# Modelling a nanobody against a rhodanese-related sulfurtransferase

The target was a rhodanese-related sulfurtransferase from Rhodobacterales, possibly a single domain of it: MTNYQLPNISAEDAIAALNTSQPPVLIDVRKEQARGAIGVQGAIWINPMTLDHQQASAMPRGSTLIYCVHGHEVSQFACALARIHGVDAKYVIGGFAALAATGARMEDFA

The starting binder was a nanobody (VHH): EVQLVESGGGLVQAGGSLRLSCVASGITLGNHVTAWYRQPPGNERDWVATIHRPRTDIADSVKGRFTVSRDNAKNTLYLQMNSLEPEDTATYYCWDLQTQIWGQGTLVTVSS

In silico complex, binder last:
Amino acid sequence: MTNYQLPNISAEDAIAALNTSQPPVLIDVRKEQARGAIGVQGAIWINPMTLDHQQASAMPRGSTLIYCVHGHEVSQFACALARIHGVDAKYVIGGFAALAATGARMEDFA
Amino acid sequence: EVQLVESGGGLVQAGGSLRLSCVASGITLGNHVTAWYRQPPGNERDWVATIHRPRTDIADSVKGRFTVSRDNAKNTLYLQMNSLEPEDTATYYCWDLQTQIWGQGTLVTVSS
Repeated sequence: MTNYQLPNISAEDAIAALNTSQPPVLIDVRKEQARGAIGVQGAIWINPMTLDHQQASAMPRGSTLIYCVHGHEVSQFACALARIHGVDAKYVIGGFAALAATGARMEDFA
Repeated sequence: EVQLVESGGGLVQAGGSLRLSCVASGITLGNHVTAWYRQPPGNERDWVATIHRPRTDIADSVKGRFTVSRDNAKNTLYLQMNSLEPEDTATYYCWDLQTQIWGQGTLVTVSS
């Protein structure tokens, strides 16, 4: 029996892709209370509690990486929703925690 | 506060061209994901185009005829519409993903 998984990417490969001349779009779907003051540089935050088909319909269609805190339900939901609208989306295995541990560049929010 | 203001709509004959503008205030569009939607009379809003640094995405129904661009110095989003058809008649709205703010819309009427 084959386990289905949505398209995904390791933190190492995500960081490598982000450092290219044509990086993927990076979307942060951590719940507002879980974000803290720091996120991966260049990420676009989308509130997962309000994410719906209308927001997903406007997402960029190219390579898009989506992360939540640990790469579980929230980023996988966002990834599945984005893919329904034709986005080439992958979720990041291990989420923000893995990206931070692997050395992703960070930026502060106010 | 954030505002998006569309302009450039009007009456145009089939086969003609029109360029819509959406001027943003209260935000700098830089890294924002912004989009055009349209609402034909009596119908729901349909996605038309998205732009996010330098990538653009265009709905299949208008691909090859419409293009989207942005002038960051003017903080303005554009929709270039060519080879217009009567079914392109709609109110066109710009929208910002991060703020979820809509513009007021600009009416485009394409006559045969």

The nanobody sat over a target helix bearing Gln54, Gln55, Ser57 and Ala58, the following Pro60–Gly62 loop, and the strand residues Val25, Ile44 and Ile46. Its CDR1 and CDR2 met the loop and strands, while CDR3 and several framework residues lay along the helix.

Every structure and outcome here was computed, and no binding was measured. Each round altered the template, meaning the best design so far, which was initially the starting nanobody. Residues are numbered sequentially along each chain, without an antibody numbering scheme.

## Round 1: L97F

Leu97 in CDR3 packed against the target's Ile46 and Gln55. With phenylalanine there, the design was predicted to bind worse. No reliable pose emerged, but a rigid aromatic ring may have fitted poorly in the space leucine filled.

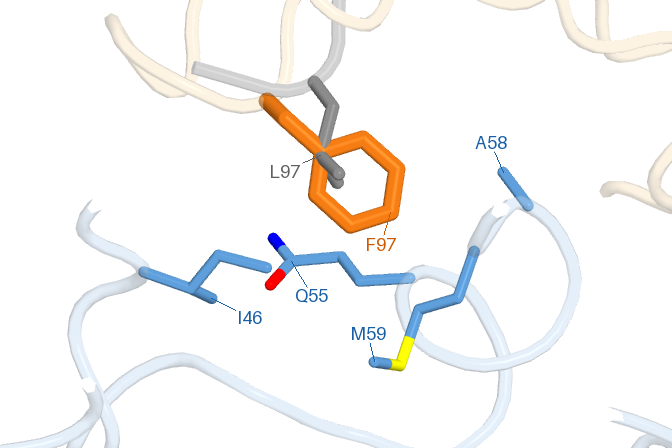
L97F near the target's Ile46 and Gln55, with the old side chain gray, the new one orange and target residues blue. Dashes in these pictures mark polar contacts in a single prediction; the text counts only contacts that most of the models share.

## Round 2: D57H

Asp57 in CDR2 lay against the target's Pro60 and Arg61 and hydrogen-bonded to the Arg61 backbone. Histidine in its place ranked far lower, and the binder's position became uncertain. The bulkier ring perhaps could not reproduce the close approach of a short polar side chain.

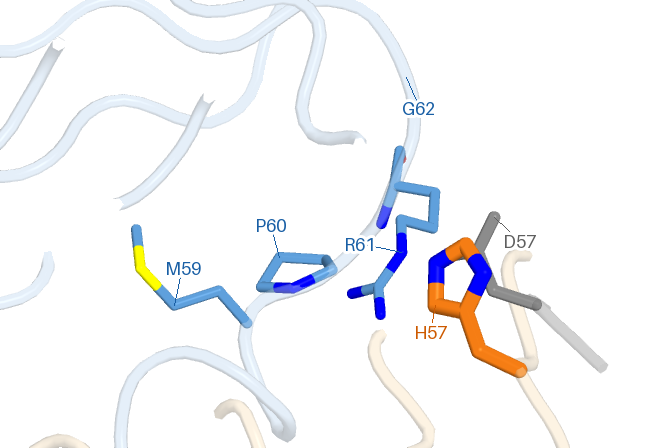
D57H beside the target's Pro60 and Arg61.

## Round 3: V33R/T50S/D57N/L97S

Val33 in CDR1 touched the target's Pro60, and Thr50 in CDR2 hydrogen-bonded to the backbone of its Ala58. Both were replaced along with Asp57 and Leu97, the binder's contacts to Arg61 and Ile46. The combination was predicted to impair binding severely and gave no dependable pose. Losing nonpolar side chains at 33 and 97 might have contributed, although no single change could be blamed.

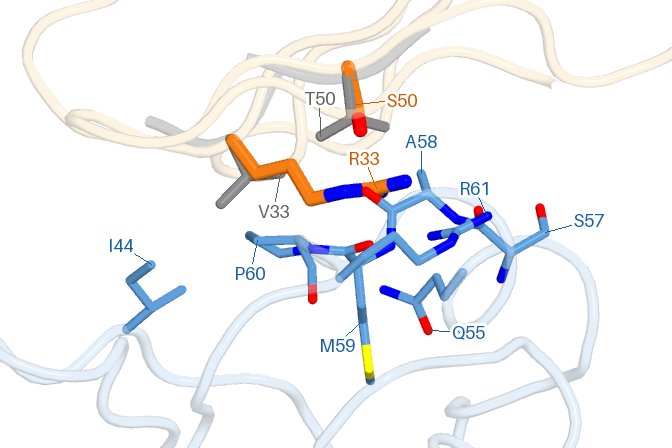
V33R and T50S laid onto the template's pose, near the target's Ala58 and Pro60.

## Round 4: T50A

The binder's Thr50, hydrogen-bonded to the target's Ala58 backbone, was changed alone to alanine. This variant ranked far worse and could not be placed with confidence. Alanine lacks a hydroxyl, so the result suggested that this hydrogen bond, or threonine's snug fit, helped anchor the nanobody.

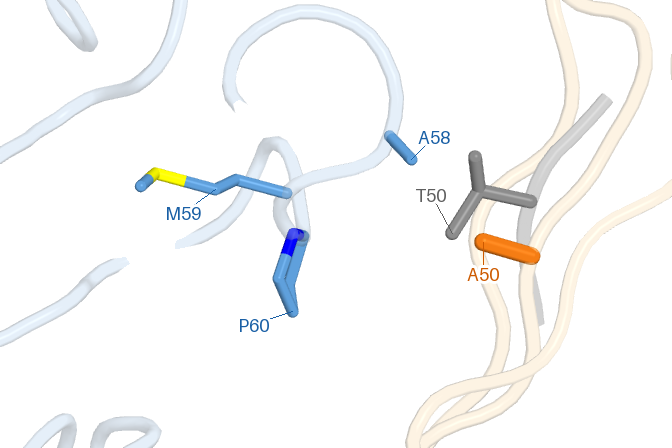
T50A near the target's Ala58, Met59 and Pro60.

## Round 5: T50K

Lysine next replaced the same threonine beside the target's Ala58. The change was predicted to diminish binding, and the pose was again unresolved. Lysine can donate hydrogen bonds, but its long, charged side chain probably suited this close backbone contact poorly.

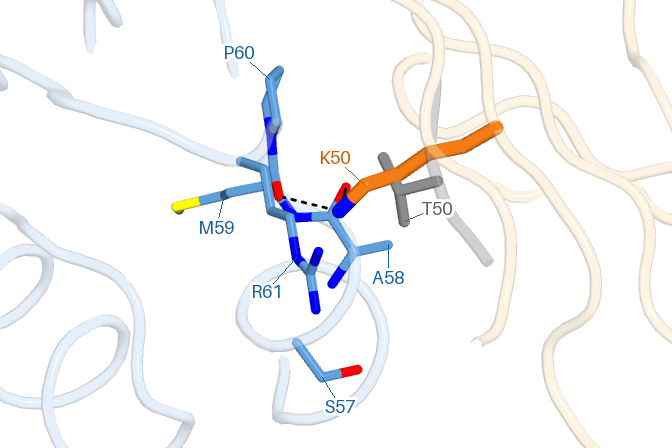
T50K alongside target residues Ser57 to Arg61.

## Round 6: H52K/R55N/D57E/Q100K

In CDR2, His52 packed against the target's Val25, Ile44 and Pro60, Arg55 against its Gly62, and Asp57 against its Pro60 and Arg61. Gln100 in CDR3 touched the target's Gln55. Replacing all four gave a design that ranked lower. Without a trustworthy pose, the effects of the individual changes could not be separated.

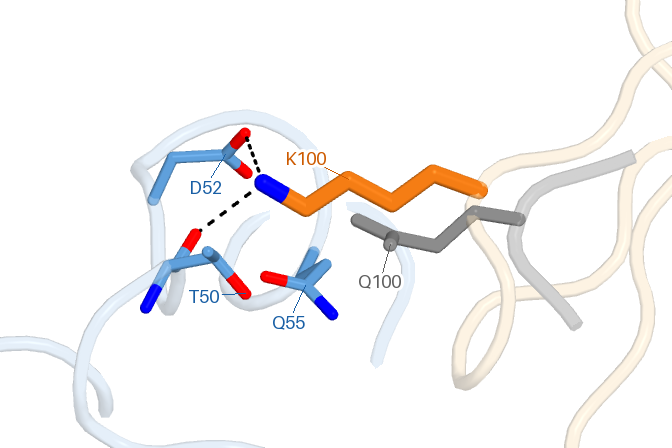
Q100K near the target's Thr50, Asp52 and Gln55.

## Round 7: V33P/T50P/R55S/L97I

These changes replaced the binder's contacts with the target's Pro60, Ala58, Gly62 and Ile46, respectively. The variant was predicted to bind far worse, with no well-defined pose. Proline restricts the backbone and lacks an amide hydrogen, so two new prolines may have distorted the binding surface, though neither was tested alone.

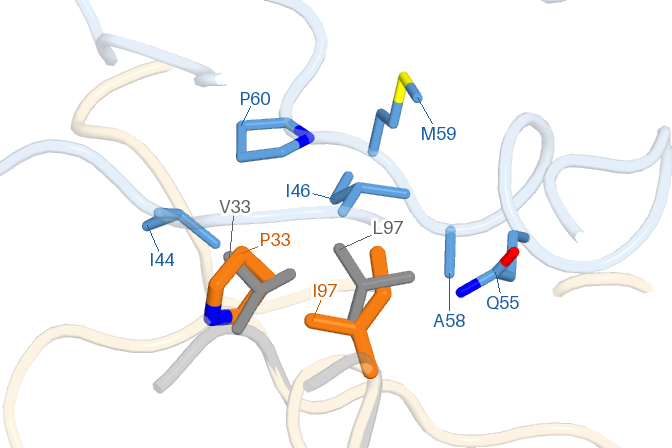
L97I and V33P laid onto the template's pose, near the target's Ile46, Gln55 and Pro60.

## Round 8: H52Y

The binder's His52 rested on the nonpolar patch formed by the target's Val25, Ile44 and Pro60. Tyrosine was predicted to improve binding, and this design became the template. Tyr52 touched the same residues, so the contacts alone did not explain the gain. A larger ring that retained a polar group may have fitted the patch better.

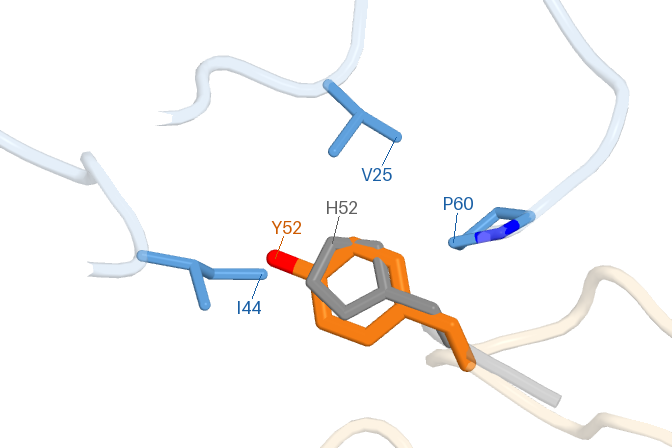
H52Y against the target's Val25, Ile44 and Pro60.

## Round 9: V33W/T50F/Y52M/W95Q

The binder's Val33 and Tyr52 met the target around Pro60, Thr50 bonded to the Ala58 backbone, and Trp95 in CDR3 packed against the target's Gln55 and Ala58. With all four changed, the design ranked worse.

The modelled nanobody moved to a different surface. Its Trp33 lay against the target's Leu6, Gln76, Phe77 and Ala80, its Phe50 against Ile84 and its Met52 against Phe77, while Gln95 made no lasting contact. The new hydrophobic contacts apparently did not make up for the original interface.

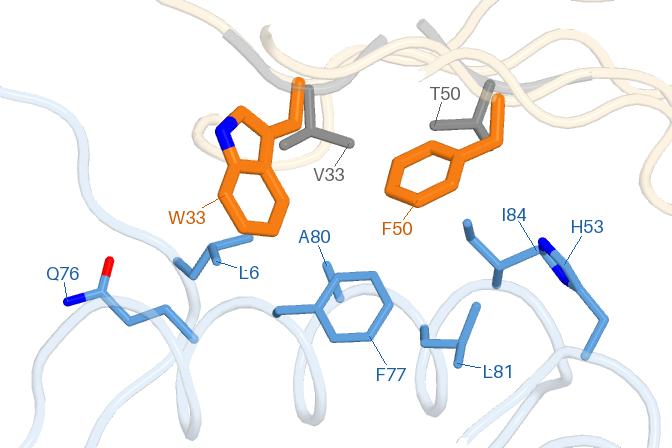
V33W and T50F near the target's Leu6, Phe77 and Ile84, with the old binder laid onto the new pose.

## Round 10: Q100K

In the template, the binder's Gln100 hydrogen-bonded to the target's Gln55. Lysine was predicted to boost binding greatly and was carried forward in the new template.

Lys100 formed a salt bridge with the target's Asp52, hydrogen-bonded to the backbone of the target's Thr50, and packed against that threonine and Gln55. Its reach and positive charge probably suited this acidic spot. Elsewhere, the binder's Arg55 gained contacts with the target's Val25 and Ser63 backbone, while framework Tyr37 lost its hold on the target's Gln54 and Ser57. The same change had been part of the lower-ranked round 6 variant, showing how a combination can conceal a useful substitution.

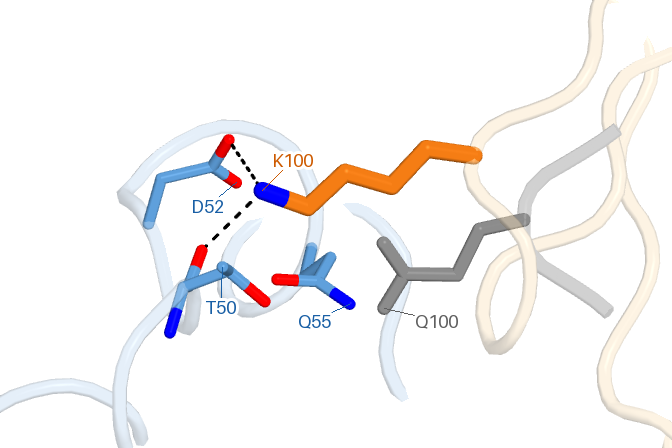
Q100K beside the target's Thr50, Asp52 and Gln55.

## Round 11: H32R

His32 in CDR1 had no persistent contact with the target. Changing it to arginine gave a design that ranked lower. Arg32 made no stable contact either, leaving the loss unexplained by the interface.

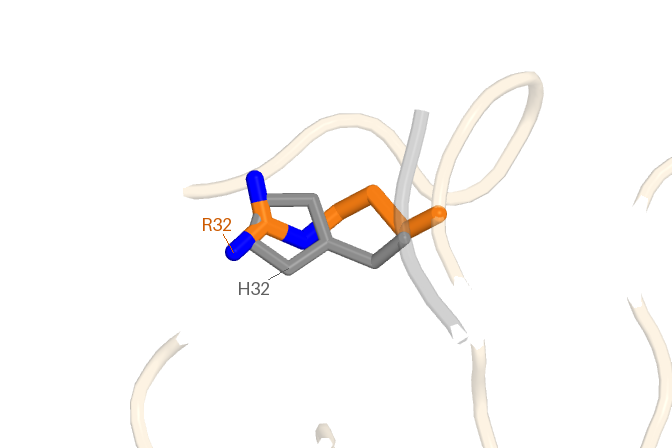
H32R, with no target residue close enough to be drawn.

## Round 12: D57N

The binder's Asp57 packed against the target's Arg61 and hydrogen-bonded to its backbone. Asparagine ranked about the same, so the template was kept. Asn57 preserved these contacts and also touched Pro60, while the binder's Arg55 gained a hydrogen bond to the Arg61 backbone. Size and hydrogen bonding therefore seemed to matter more than negative charge at position 57.

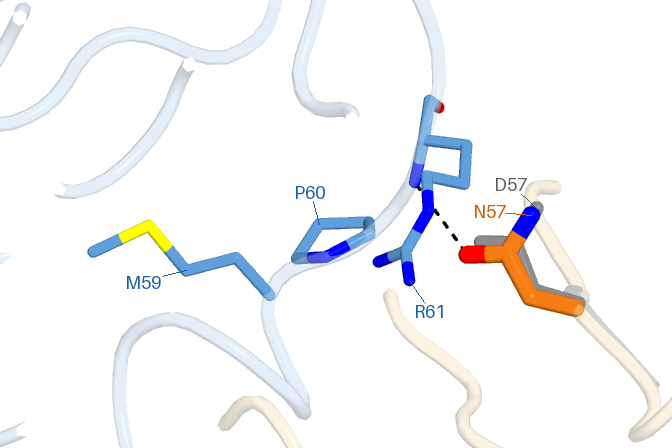
D57N beside the target's Met59, Pro60 and Arg61.

## Round 13: R55Y

The binder's Arg55 hydrogen-bonded to the backbone of the target's Pro23, Gly62 and Ser63, and packed against Val25 and Gly62. Tyrosine was predicted to diminish binding sharply. It kept the Pro23 bond and Val25 contact but lost Gly62 and Ser63, and framework Trp47 no longer touched the target's Ala58. A hydroxyl presumably could not bridge the target's loops as arginine's guanidinium group did.

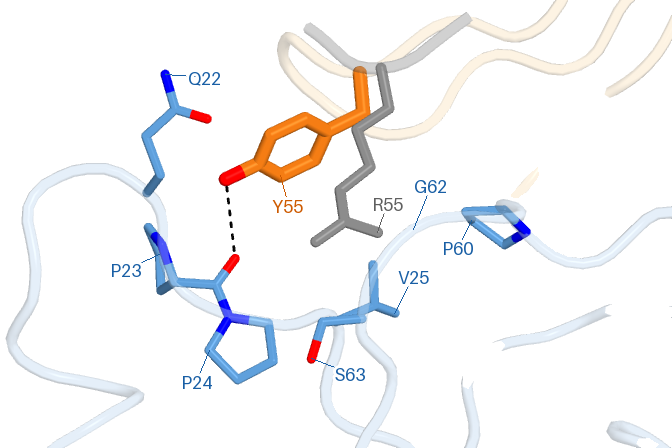
R55Y among the target's Pro23, Val25, Gly62 and Ser63.

## Round 14: R55M

The same arginine, which linked the target's Pro23 with Gly62 and Ser63, was changed to methionine. The design ranked far lower and yielded no reliable pose. Methionine is long and flexible but has no side-chain hydrogen-bond donor, supporting the inference that arginine's polar tip mattered.

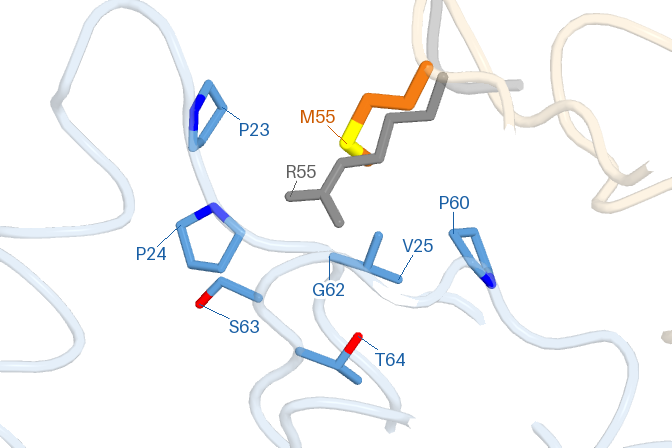
R55M near the target's Pro23, Val25, Gly62 and Ser63.

## Round 15: L97V

The binder's Leu97 now packed against the target's Ile46, Gln55, Ala58 and Met59, and its backbone hydrogen-bonded to Gln55. Shortening it to valine was predicted to impair binding. Val97 kept only the interactions with Gln55, and the binder's Trp47 lost contact with Ala58. Together with L97F, this suggested a pocket that valine underfilled and phenylalanine fitted awkwardly.

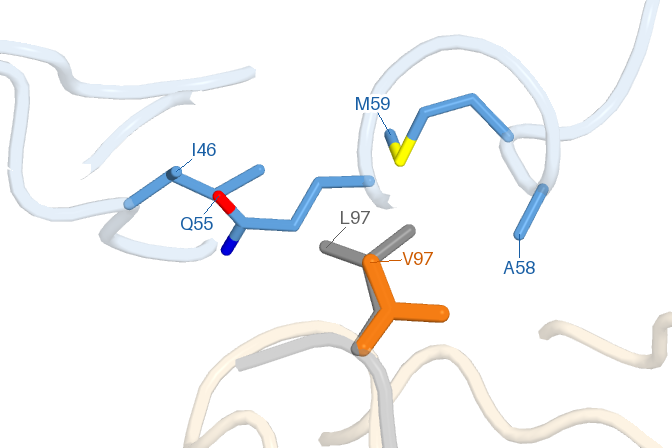
L97V near the target's Ile46, Gln55, Ala58 and Met59.

## Round 16: Y52W/R55F/W95G/L97D

The binder's Tyr52 covered the Val25–Ile44–Pro60 patch, Arg55 bonded to the target's loop backbones, Trp95 lay along its helix, and Leu97 filled the pocket beside Ile46. After all four were replaced, the design was predicted to bind far worse and had no convincing pose. Lost hydrogen bonds, lost packing and a charge in a largely nonpolar pocket were all plausible causes.

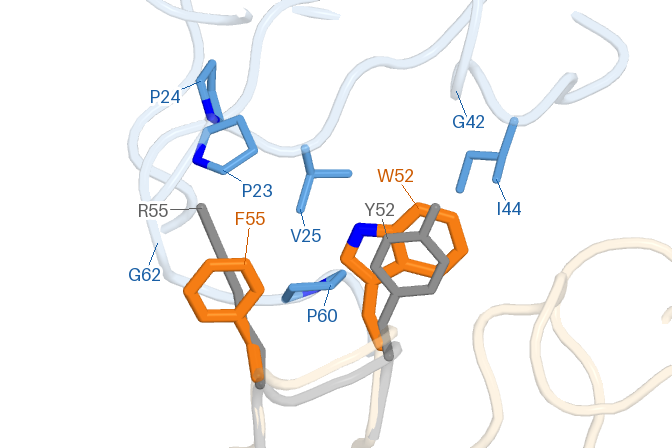
R55F and Y52W laid onto the template's pose, near the target's Pro23, Val25, Ile44 and Pro60.

## Round 17: Y52F

Phenylalanine removed only the hydroxyl from the binder's Tyr52, which packed against the target's Val25, Ile44 and Pro60. The variant ranked worse. Phe52 touched the same residues, and tyrosine had shown no hydrogen bond to the target, so the hydroxyl's apparent benefit had no clear explanation in the contacts.

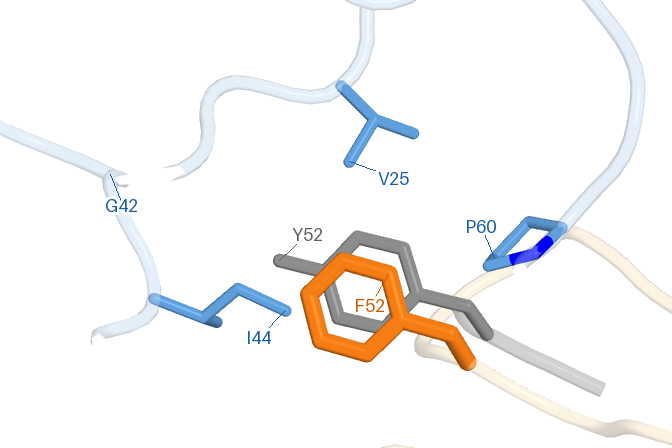
Y52F against the target's Val25, Ile44 and Pro60.

## Round 18: Y52R

Arginine then replaced the tyrosine on that nonpolar patch, and the design ranked far lower. The binder's Arg52 hydrogen-bonded to the target's Gly42 backbone and still touched Ile44, but lost Val25 and Pro60. Framework Trp47 also lost its contact with the target's Ala58. The new hydrogen bond seemed a poor exchange for broad aromatic packing.

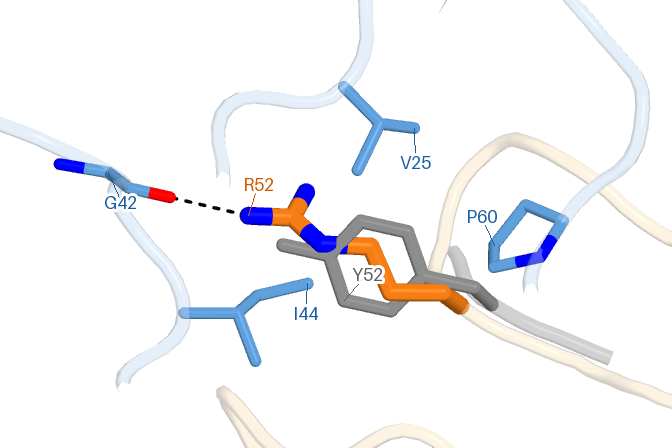
Y52R near the target's Val25, Gly42, Ile44 and Pro60.

## Round 19: V33I/T34I/P54D/D57N

The binder's Val33 touched the target's Pro60, and Asp57 bonded to its Arg61 backbone. Thr34 in CDR1 and Pro54 in CDR2 had no regular target contacts. Changed together, they gave a design that was predicted to bind better and became the template.

Ile33 reached the target's Ile44 as well as Pro60. Asn57 hydrogen-bonded to the Met59 and Arg61 backbones and packed against Pro60 and Arg61, while Ile34 and Asp54 made no steady contacts. The binder's Thr50 gained packing against Pro60, although its Trp47 and Trp95 lost contact with Ala58. Since D57N alone had been neutral, the gain probably depended on at least one other change. Fuller packing by Ile33 was a candidate, but it was never isolated.

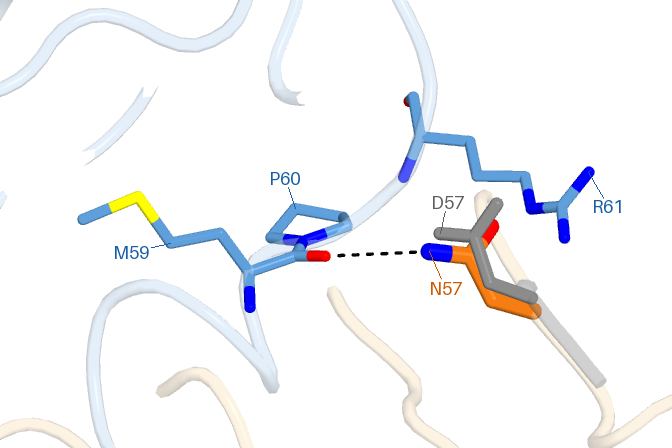
D57N near the target's Met59, Pro60 and Arg61.

## The resulting design

The best design overall carried V33I/T34I/H52Y/P54D/D57N/Q100K. It ranked far higher than the starting nanobody, and its interface was predicted with confidence.

Its sequence was: EVQLVESGGGLVQAGGSLRLSCVASGITLGNHIIAWYRQPPGNERDWVATIYRDRTNIADSVKGRFTVSRDNAKNTLYLQMNSLEPEDTATYYCWDLQTKIWGQGTLVTVSS

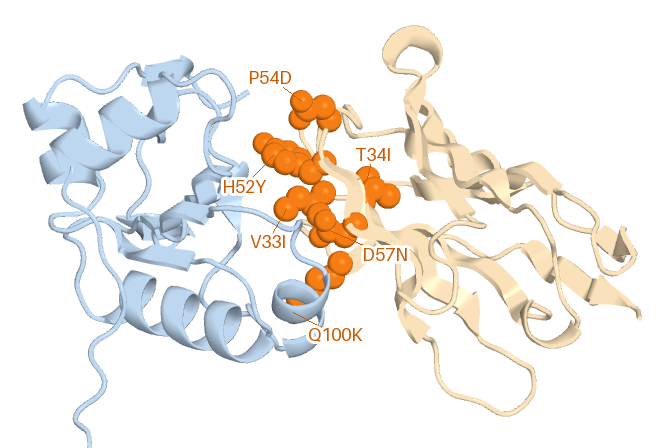
The whole final complex, with the target pale blue, the binder pale orange and side chains that differ from the start as orange spheres.

## What this target wants from a binder

The predictions favored nonpolar packing combined with well-placed polar groups. The target's Val25–Ile44–Pro60 patch was best covered by tyrosine at binder position 52, with a branched aliphatic residue beside it at 33. Leucine at 97 suited the pocket formed by the target's Ile46, Gln55, Ala58 and Met59. The binder's Trp95 and Gln98 added packing against the helix and Ile44, respectively, though neither was tested alone.

The target's exposed backbone favored threonine at binder position 50 for Ala58, arginine at 55 to span the Pro23 and Arg61 loops, and asparagine or aspartate at 57 for Arg61. Lysine at 100, paired with the target's Asp52, gave the largest predicted gain.

The models argued against replacing the binder's Thr50 or Arg55, putting histidine at 57 or arginine at 32, exchanging Tyr52 for phenylalanine or arginine, and making residue 97 smaller or aromatic. Every design that replaced four interface residues at once also ranked lower, so the predictions favored keeping these anchors and refining around them.